Side-chain edits in a minibinder against a response regulatory domain

The surface covered by the binder was mostly helical, with a nonpolar patch of leucine, valine and cysteine bordered by charged side chains and exposed backbone. It belonged to the target, a response regulatory domain-containing protein from Alphaproteobacteria. All structures and binding effects described here were computed rather than measured.

Target sequence: MSAPSRRPLVLLLAGDELTRRISTSCLEAFDYEVVSARTAEEAERLLLSLHATRRVDVVITDADVRDAVDGLSLASVARCLDPTVSVIYTARLPYRIPENKKVSGAPCLRTPYHGHQLVGLIGGLRLPAAGNRAA

Starting binder, 67 residues: QKTLAELGEELVRLAKELRKYMGSEQERKNILEYAEKRAKTGIHLEELVKLLKERLAQAKEEARRAQ

Predicted complex (target, then binder):
Amino acid sequence: MSAPSRRPLVLLLAGDELTRRISTSCLEAFDYEVVSARTAEEAERLLLSLHATRRVDVVITDADVRDAVDGLSLASVARCLDPTVSVIYTARLPYRIPENKKVSGAPCLRTPYHGHQLVGLIGGLRLPAAGNRAA
Amino acid sequence: QKTLAELGEELVRLAKELRKYMGSEQERKNILEYAEKRAKTGIHLEELVKLLKERLAQAKEEARRAQ
């Protein structure tokens, strides 16, 4: 009987420390489990480690993080590993994210944002249900 | 034991195979760009190659069942 009743797991990539701390606090207040990273390389490491043992339900990725691994690449690998993962992009200027670099069905949220916007957006995406599809 | 260069080459090969089972043109382009960029860094290549091999096996099985 696979009826998952655990809290959804969010992987949060945010380069800005204040944004990362506030977003984490808000998500945790709404009963999400959060693992966060400042760099895309760190976020990728966490994604691979978490994927080996559990399911990452949401990836929130900062498209303004640009290193050897960047926020757009993180979304791509996450969807490659799990085609059902929910992805949200954040960016100071979301319209500048090339459409051909985005994974499908992934909304963009302009920074700075309020934590309730993030929670509301996740609620609108279809996360894997806790065994109940009738909702 | 494989070198970083060999792991990078394998990563790109896996991405090329995986895109054959992807429906979206964007996803196909994105995974190949990711693999080429990641092969240059070397960070966690063994783990990534292992996971992509597992994903490829899953994709092949899904495609067979859809036939």

In the starting model, the binder lay against the target mainly through its second and third helices. From helix 2, Ile31 rested on the target's Cys80, while Tyr34 and Arg38 both reached the target's Glu44. In the following loop, Ile43 and His44 met the target's Glu41 and Arg45. From helix 3, Leu48 and Leu51 leaned on the target's own Leu48, and Arg55 hydrogen-bonded to the target backbone at Cys80. Each trial edited the best binder so far, called the baseline, and was compared with it.

1. The binder bearing Leu18 to Ile, Leu51 to Ala and Lys53 to Ala was predicted to stick to the target far better than the starting design. In helix 1, Ile18 settled against the target's Cys80, which leucine had only grazed. In helix 3, Ala51 gave up the packing against the target's Leu48, and position 53 had no lasting contact before or after. The binder's Asn30 also gained a hydrogen bond to the target backbone at Asn100. The trial could not divide the credit among the edits, and all three entered the baseline.

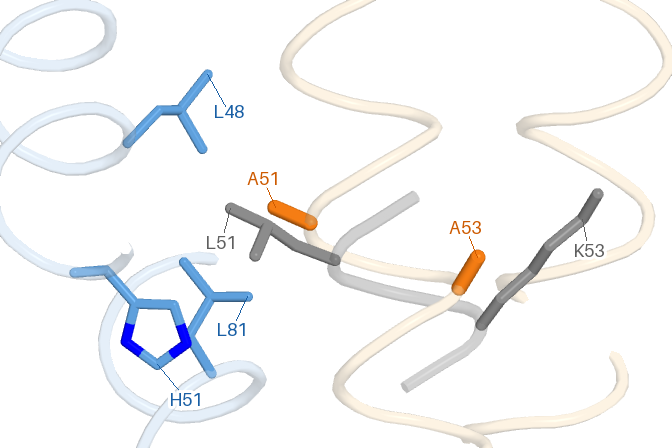
Leu51 to Ala and Lys53 to Ala with the target's Leu48, His51 and Leu81, showing old side chains in gray, new ones in orange and target residues in blue. Throughout, dashed lines are the polar contacts of just the one model drawn; the discussion ignores those that don't recur across predictions.

2. This trial combined Ile31 to Asp, Ile43 to Lys and His44 to Tyr, and predicted affinity worsened sharply. Ile31 had lain against the target's Cys80, His44 had hydrogen-bonded to its Arg45, and Ile43 had brushed its Glu41. The variant could not be placed reliably, so its contacts were unknown. A carboxylate on a nonpolar patch was a plausible cause, though either loop edit could have contributed. The baseline stood.

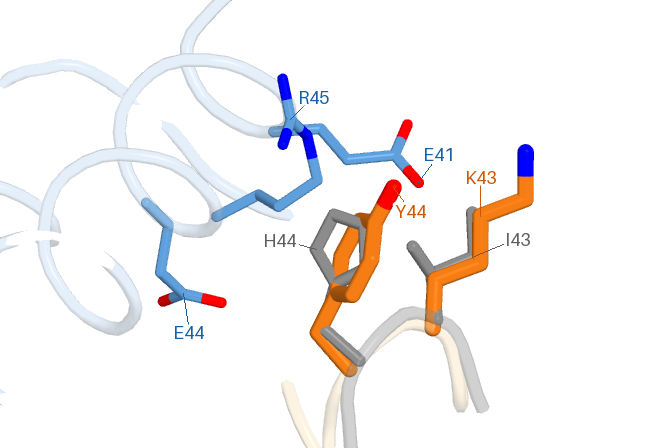
His44 to Tyr and Ile43 to Lys, with the target's Glu41, Glu44 and Arg45.

3. The modeled complex suggested that Arg38 to Trp, in helix 2, greatly loosened binding relative to the baseline. Arginine had formed a salt bridge with the target's Glu44. Tryptophan still hydrogen-bonded to that glutamate and also touched the target's Val69, but it carried no charge. The added packing apparently could not replace the ion pair, and Arg38 stayed.

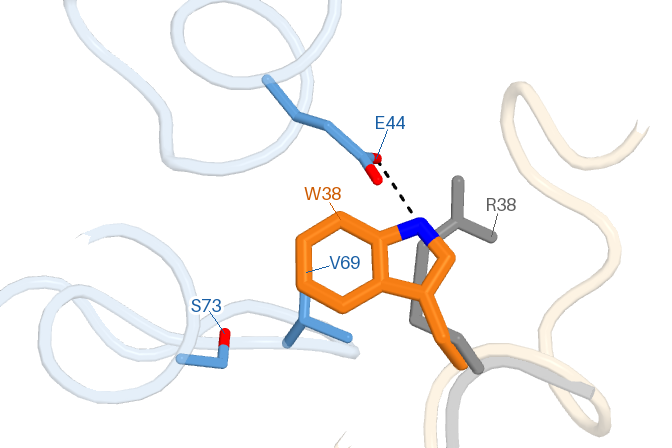
Arg38 to Trp, with the target's Glu44, Val69 and Ser73.

4. The Ile31 to Val variant was predicted to lose a great deal of affinity. Isoleucine had pressed against the target's Cys80, whereas valine, one carbon shorter, only skimmed that residue and the nearby Ser76. Since both side chains are nonpolar and beta-branched, the likely problem was reach. The edit was dropped.

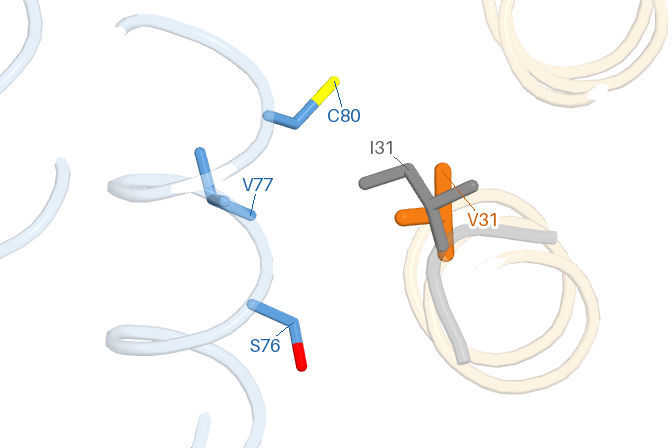
Ile31 to Val, with the target's Ser76, Val77 and Cys80.

5. With Glu27 to Lys, Asn30 to Gln and Ala51 to Gly, the binder was predicted to hold the target far less well than the baseline. Glu27, in helix 2, had made a salt bridge to the target's Arg79 and hydrogen bonds to the backbone and side chain of its Ser104. Lysine exchanged these for a hydrogen bond to the target backbone at Ala135. Gln30 bonded to the target backbone at Asn100 and Lys102, and Gly51 made little contact. The charge reversal was a natural suspect but was not isolated, and none of the edits was kept.

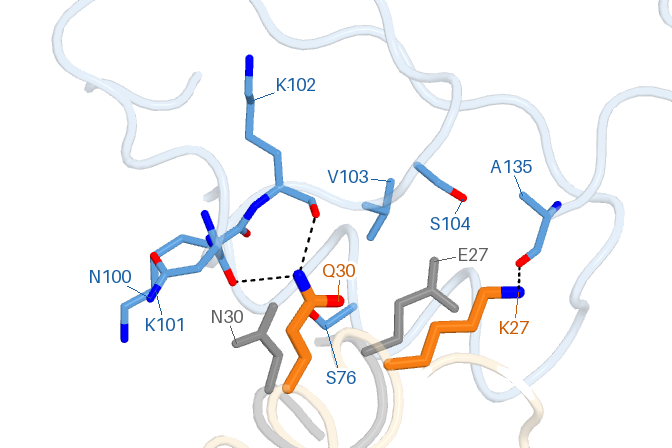
Asn30 to Gln and Glu27 to Lys, with target residues including Asn100, Lys102, Ser104 and Ala135.

6. Ala51 to Gly was then tried alone, and computed affinity worsened. Both residues made only glancing contact with the target's Leu48 and Leu81, so the contacts did not explain the loss. Glycine's flexibility may have destabilized helix 3. The penalty was smaller than in trial 5, suggesting that the helix 2 edits there had added to it. Ala51 remained.

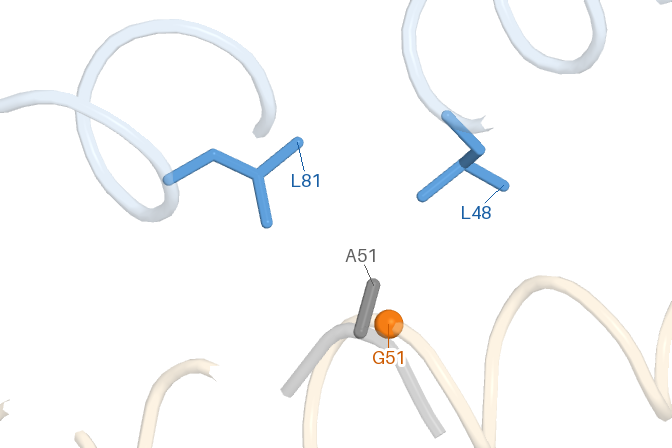
Ala51 to Gly, with the target's Leu48 and Leu81.

7. Modeling indicated that Leu52 to Phe, in helix 3, tightened binding. Leucine had scarcely reached the target's Leu81, while the ring lay against both that residue and the adjacent Cys80. The binder's Ile31 also picked up the target's Val77. The larger side chain probably covered the nonpolar patch more completely, and Phe52 joined the baseline.

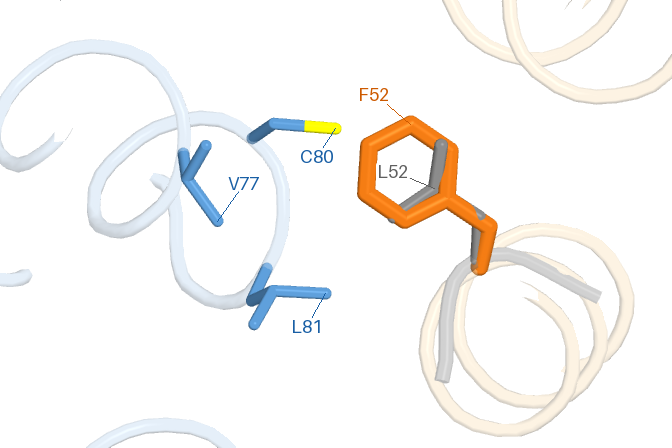
Leu52 to Phe, with the target's Val77, Cys80 and Leu81.

8. The variant carrying Asn30 to Trp, Ile31 to Met and Phe52 to Asn was computed to suffer a large loss of affinity. In the baseline, Asn30 had bonded to the target backbone at Asn100, while Ile31 and Phe52 together covered the target's Val77, Cys80 and Leu81. No dependable arrangement of the complex emerged after the edits. With a polar contact and the nonpolar center altered together, the loss could not be assigned, and the baseline was retained.

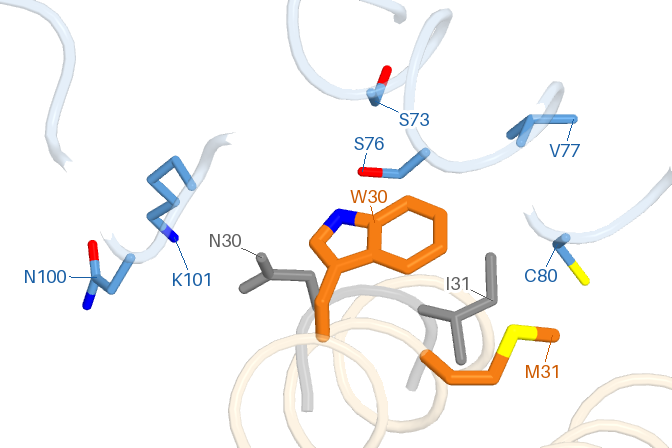
Asn30 to Trp and Ile31 to Met, with target residues including Val77, Cys80, Asn100 and Lys101.

9. The binder bearing Glu27 to Tyr was predicted to stick far more weakly than the baseline. The ring lay against the target's Arg79 and Cys80, but the salt bridge to that arginine and the hydrogen bonds to the target's Ser104 were gone. This site seemed to need a carboxylate, which can pair with a positive charge while accepting hydrogen bonds. Glu27 was kept.

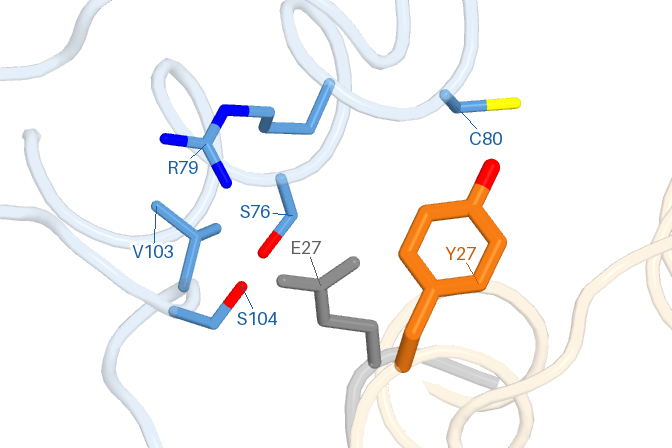
Glu27 to Tyr, with target residues including Arg79, Cys80 and Ser104.

10. Next came Tyr34 to Val, in helix 2, and predicted affinity improved greatly. Tyrosine had hydrogen-bonded to the target's Glu44 and rested on its Ser73 and Val77; valine retained only the serine contact. Around it, however, the binder's Glu27, Ile31 and Arg38 gained packing against the target's Arg79, Ser76 and Val69, respectively, although Arg55 lost some against the target's Cys80. Removing the bulky ring may have let helix 2 seat more closely. Val34 entered the baseline.

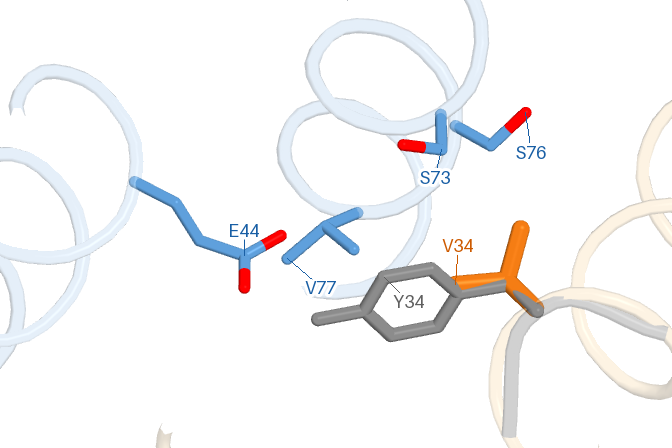
Tyr34 to Val, with the target's Glu44, Ser73, Ser76 and Val77.

11. The model suggested that Ala51 to Phe left binding about the same. Alanine by now sat against the target's His51 and Leu81, and phenylalanine met the target's Leu48, His51 and Ala52. Meanwhile the binder's Met22, Glu27 and Ile31 each lost some packing, perhaps offsetting whatever the ring contributed. The baseline kept alanine.

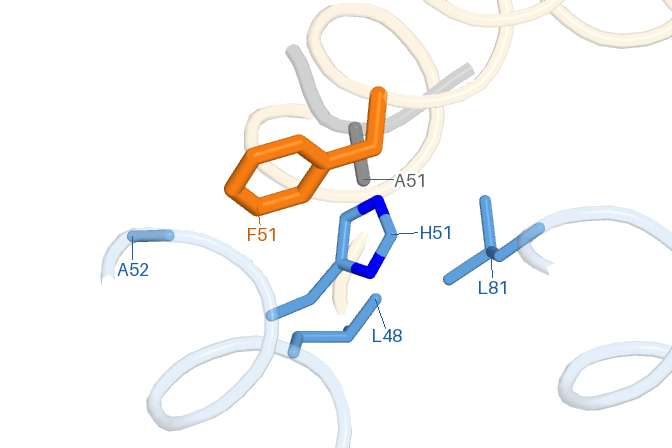
Ala51 to Phe, with the target's Leu48, His51, Ala52 and Leu81.

12. The Glu33 to Tyr variant was predicted to keep roughly the affinity of the baseline. This helix 2 glutamate had formed a salt bridge with the target's Lys101, which tyrosine hardly reached. That ion pair apparently contributed little, as often happens when water can compete for the charges. The edit was not carried forward.

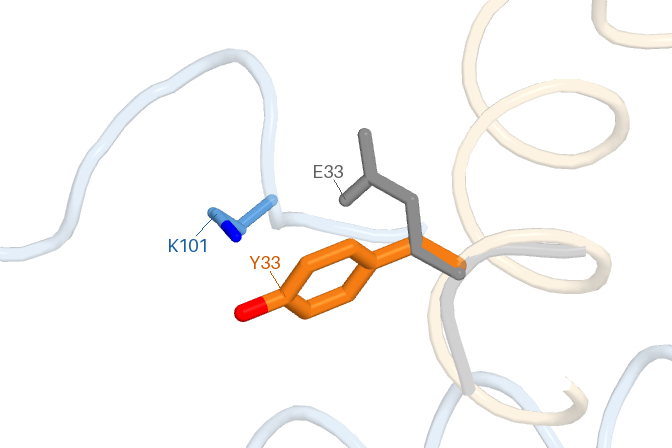
Glu33 to Tyr, with the target's Lys101.

13. The binder with Ile18 to Leu, which restored the starting residue, was modeled as binding about as well as the baseline. Both isomers rested on the target's Cys80. This hinted that the gain in trial 1 owed more to the helix 3 edits, although the surrounding sequence had since changed. Ile18 stayed.

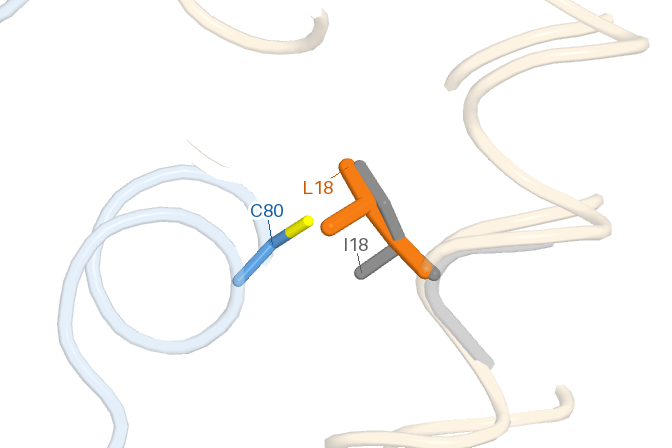
Ile18 to Leu, with the target's Cys80.

14. Asn30 to Trp was tried by itself, and computed affinity fell steeply. Asparagine had hydrogen-bonded to the target backbone at Asn100, and the tryptophan variant found no reliable placement. The indole was probably too large for this part of helix 2's binding face. Such an effect could have sufficed for the loss in trial 8, though that did not clear the other edits made there. Asn30 remained.

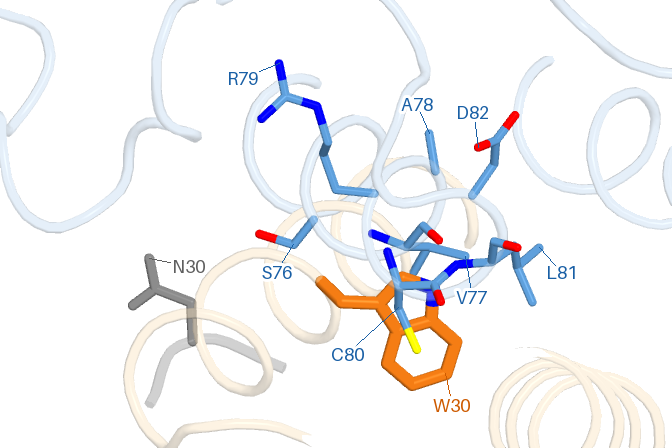
Asn30 to Trp, with the variant laid onto the earlier design's pose beside the target's Ser76 through Asp82.

15. In the modeled complex, Val34 to Leu made little difference to binding. Leucine kept the contact with the target's Ser73 and extended to its Val77. The binder's Leu48 also gained that valine, but Ile31 lost it, and Ile43 came away from the target's Glu41 and Val69. The packing seemed merely redistributed, and the baseline was unchanged.

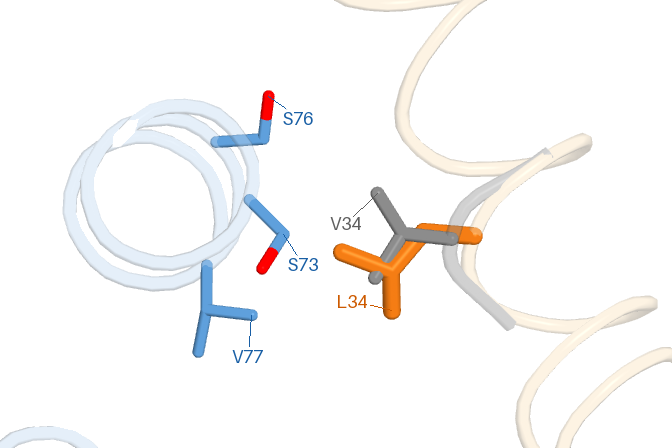
Val34 to Leu, with the target's Ser73, Ser76 and Val77.

16. The Gln26 to Arg variant was computed to have about the baseline's affinity. Near the start of helix 2, arginine preserved glutamine's contact with the target's Asn100 and added a hydrogen bond to its backbone at Lys102. Lost packing at the binder's Met22 and Glu27, or the cost of ordering a long side chain, may have canceled any benefit. Gln26 was retained.

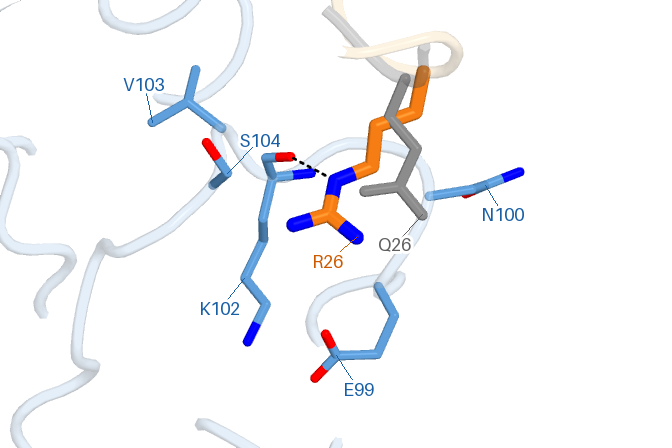
Gln26 to Arg, with target residues including Glu99, Asn100 and Lys102.

17. The binder bearing Val34 to Ala was predicted to stick about as well as the baseline. Valine had rested on the target's Ser73, while alanine only brushed that residue and the neighboring Val77, with mixed gains and losses elsewhere. The similar showing of alanine, valine and leucine suggested that trial 10 had gained from removing tyrosine more than from any contact peculiar to valine. Val34 stayed.

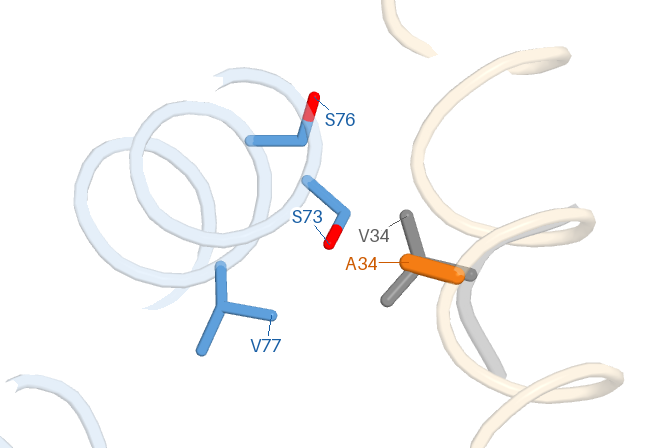
Val34 to Ala, with the target's Ser73, Ser76 and Val77.

18. This trial joined Glu27 to Gln, Ile31 to Ala and Arg55 to Met, and predicted affinity worsened greatly. Gln27 lost the links to the target's Arg79 and Ser104 and lay against its Pro83 instead, while Ala31 scarcely met its Cys80. Met55 still touched the target's Leu81, but lacked arginine's hydrogen bond to the Cys80 backbone and its packing against Pro83. Earlier single edits pointed to positions 27 and 31 as likely contributors, leaving the share of position 55 unknown. All three edits were discarded.

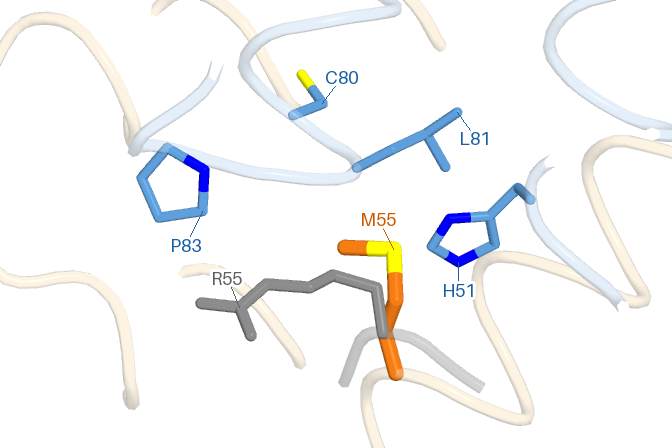
Arg55 to Met, with the target's His51, Cys80, Leu81 and Pro83.

19. Modeling suggested that Glu54 to Ile, in helix 3, did not appreciably change binding. Isoleucine settled against the target's His51, which glutamate had only grazed. The contact was probably too peripheral to matter much, and the edit was not adopted.

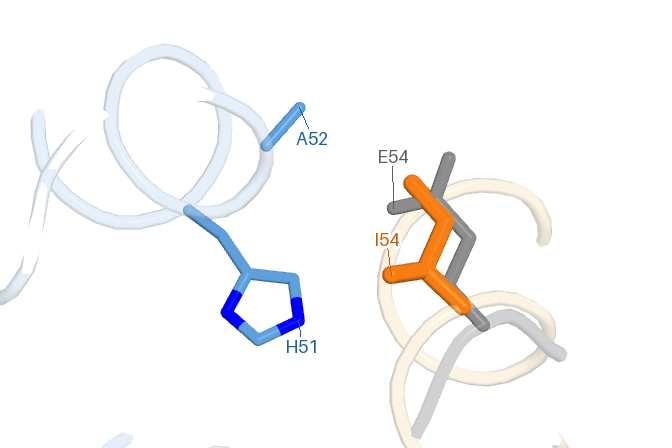
Glu54 to Ile, with the target's His51 and Ala52.

The best design overall was the baseline established in trial 10, carrying Leu18 to Ile, Tyr34 to Val, Leu51 to Ala, Leu52 to Phe and Lys53 to Ala. It was predicted to bind far better than the starting design, and its interface was modeled with confidence.

Final binder sequence: QKTLAELGEELVRLAKEIRKYMGSEQERKNILEVAEKRAKTGIHLEELVKAFAERLAQAKEEARRAQ

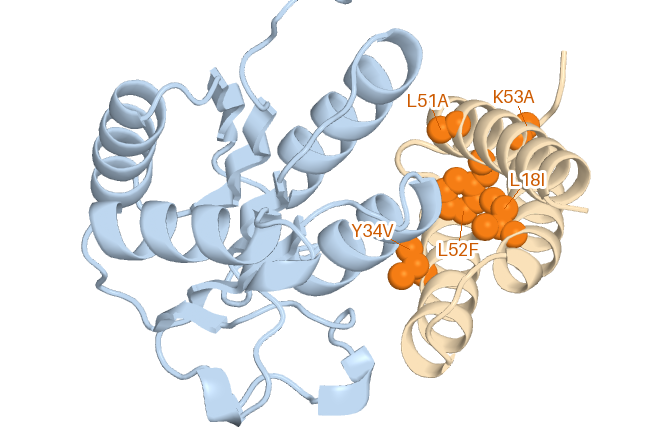
The whole final complex, with the target in pale blue, the binder in pale orange and the side chains that differ from the start as orange spheres.

Taken together, the predictions favored a binder that covered the target's Val77, Cys80 and Leu81 with well-fitted nonpolar side chains, namely isoleucine at position 31 and phenylalanine at 52. On either side they favored a charged anchor: glutamate at 27 for the target's Arg79 and Ser104, and arginine at 38 for its Glu44. The binder's Asn30, His44 and Arg55 added hydrogen bonds to the target backbone, although the last two were never edited alone. Position 34 suited a small or medium aliphatic residue, and position 51 accepted alanine or phenylalanine. The single substitutions at binder positions 18, 26, 33 and 54 made little predicted difference.

The predictions argued against shortening Ile31, replacing either charged anchor with an aromatic ring, or placing tryptophan at 30, tyrosine at 34 or glycine at 51. They favored a close fit over the nonpolar patch, with both charged anchors intact, over extra contacts at the rim.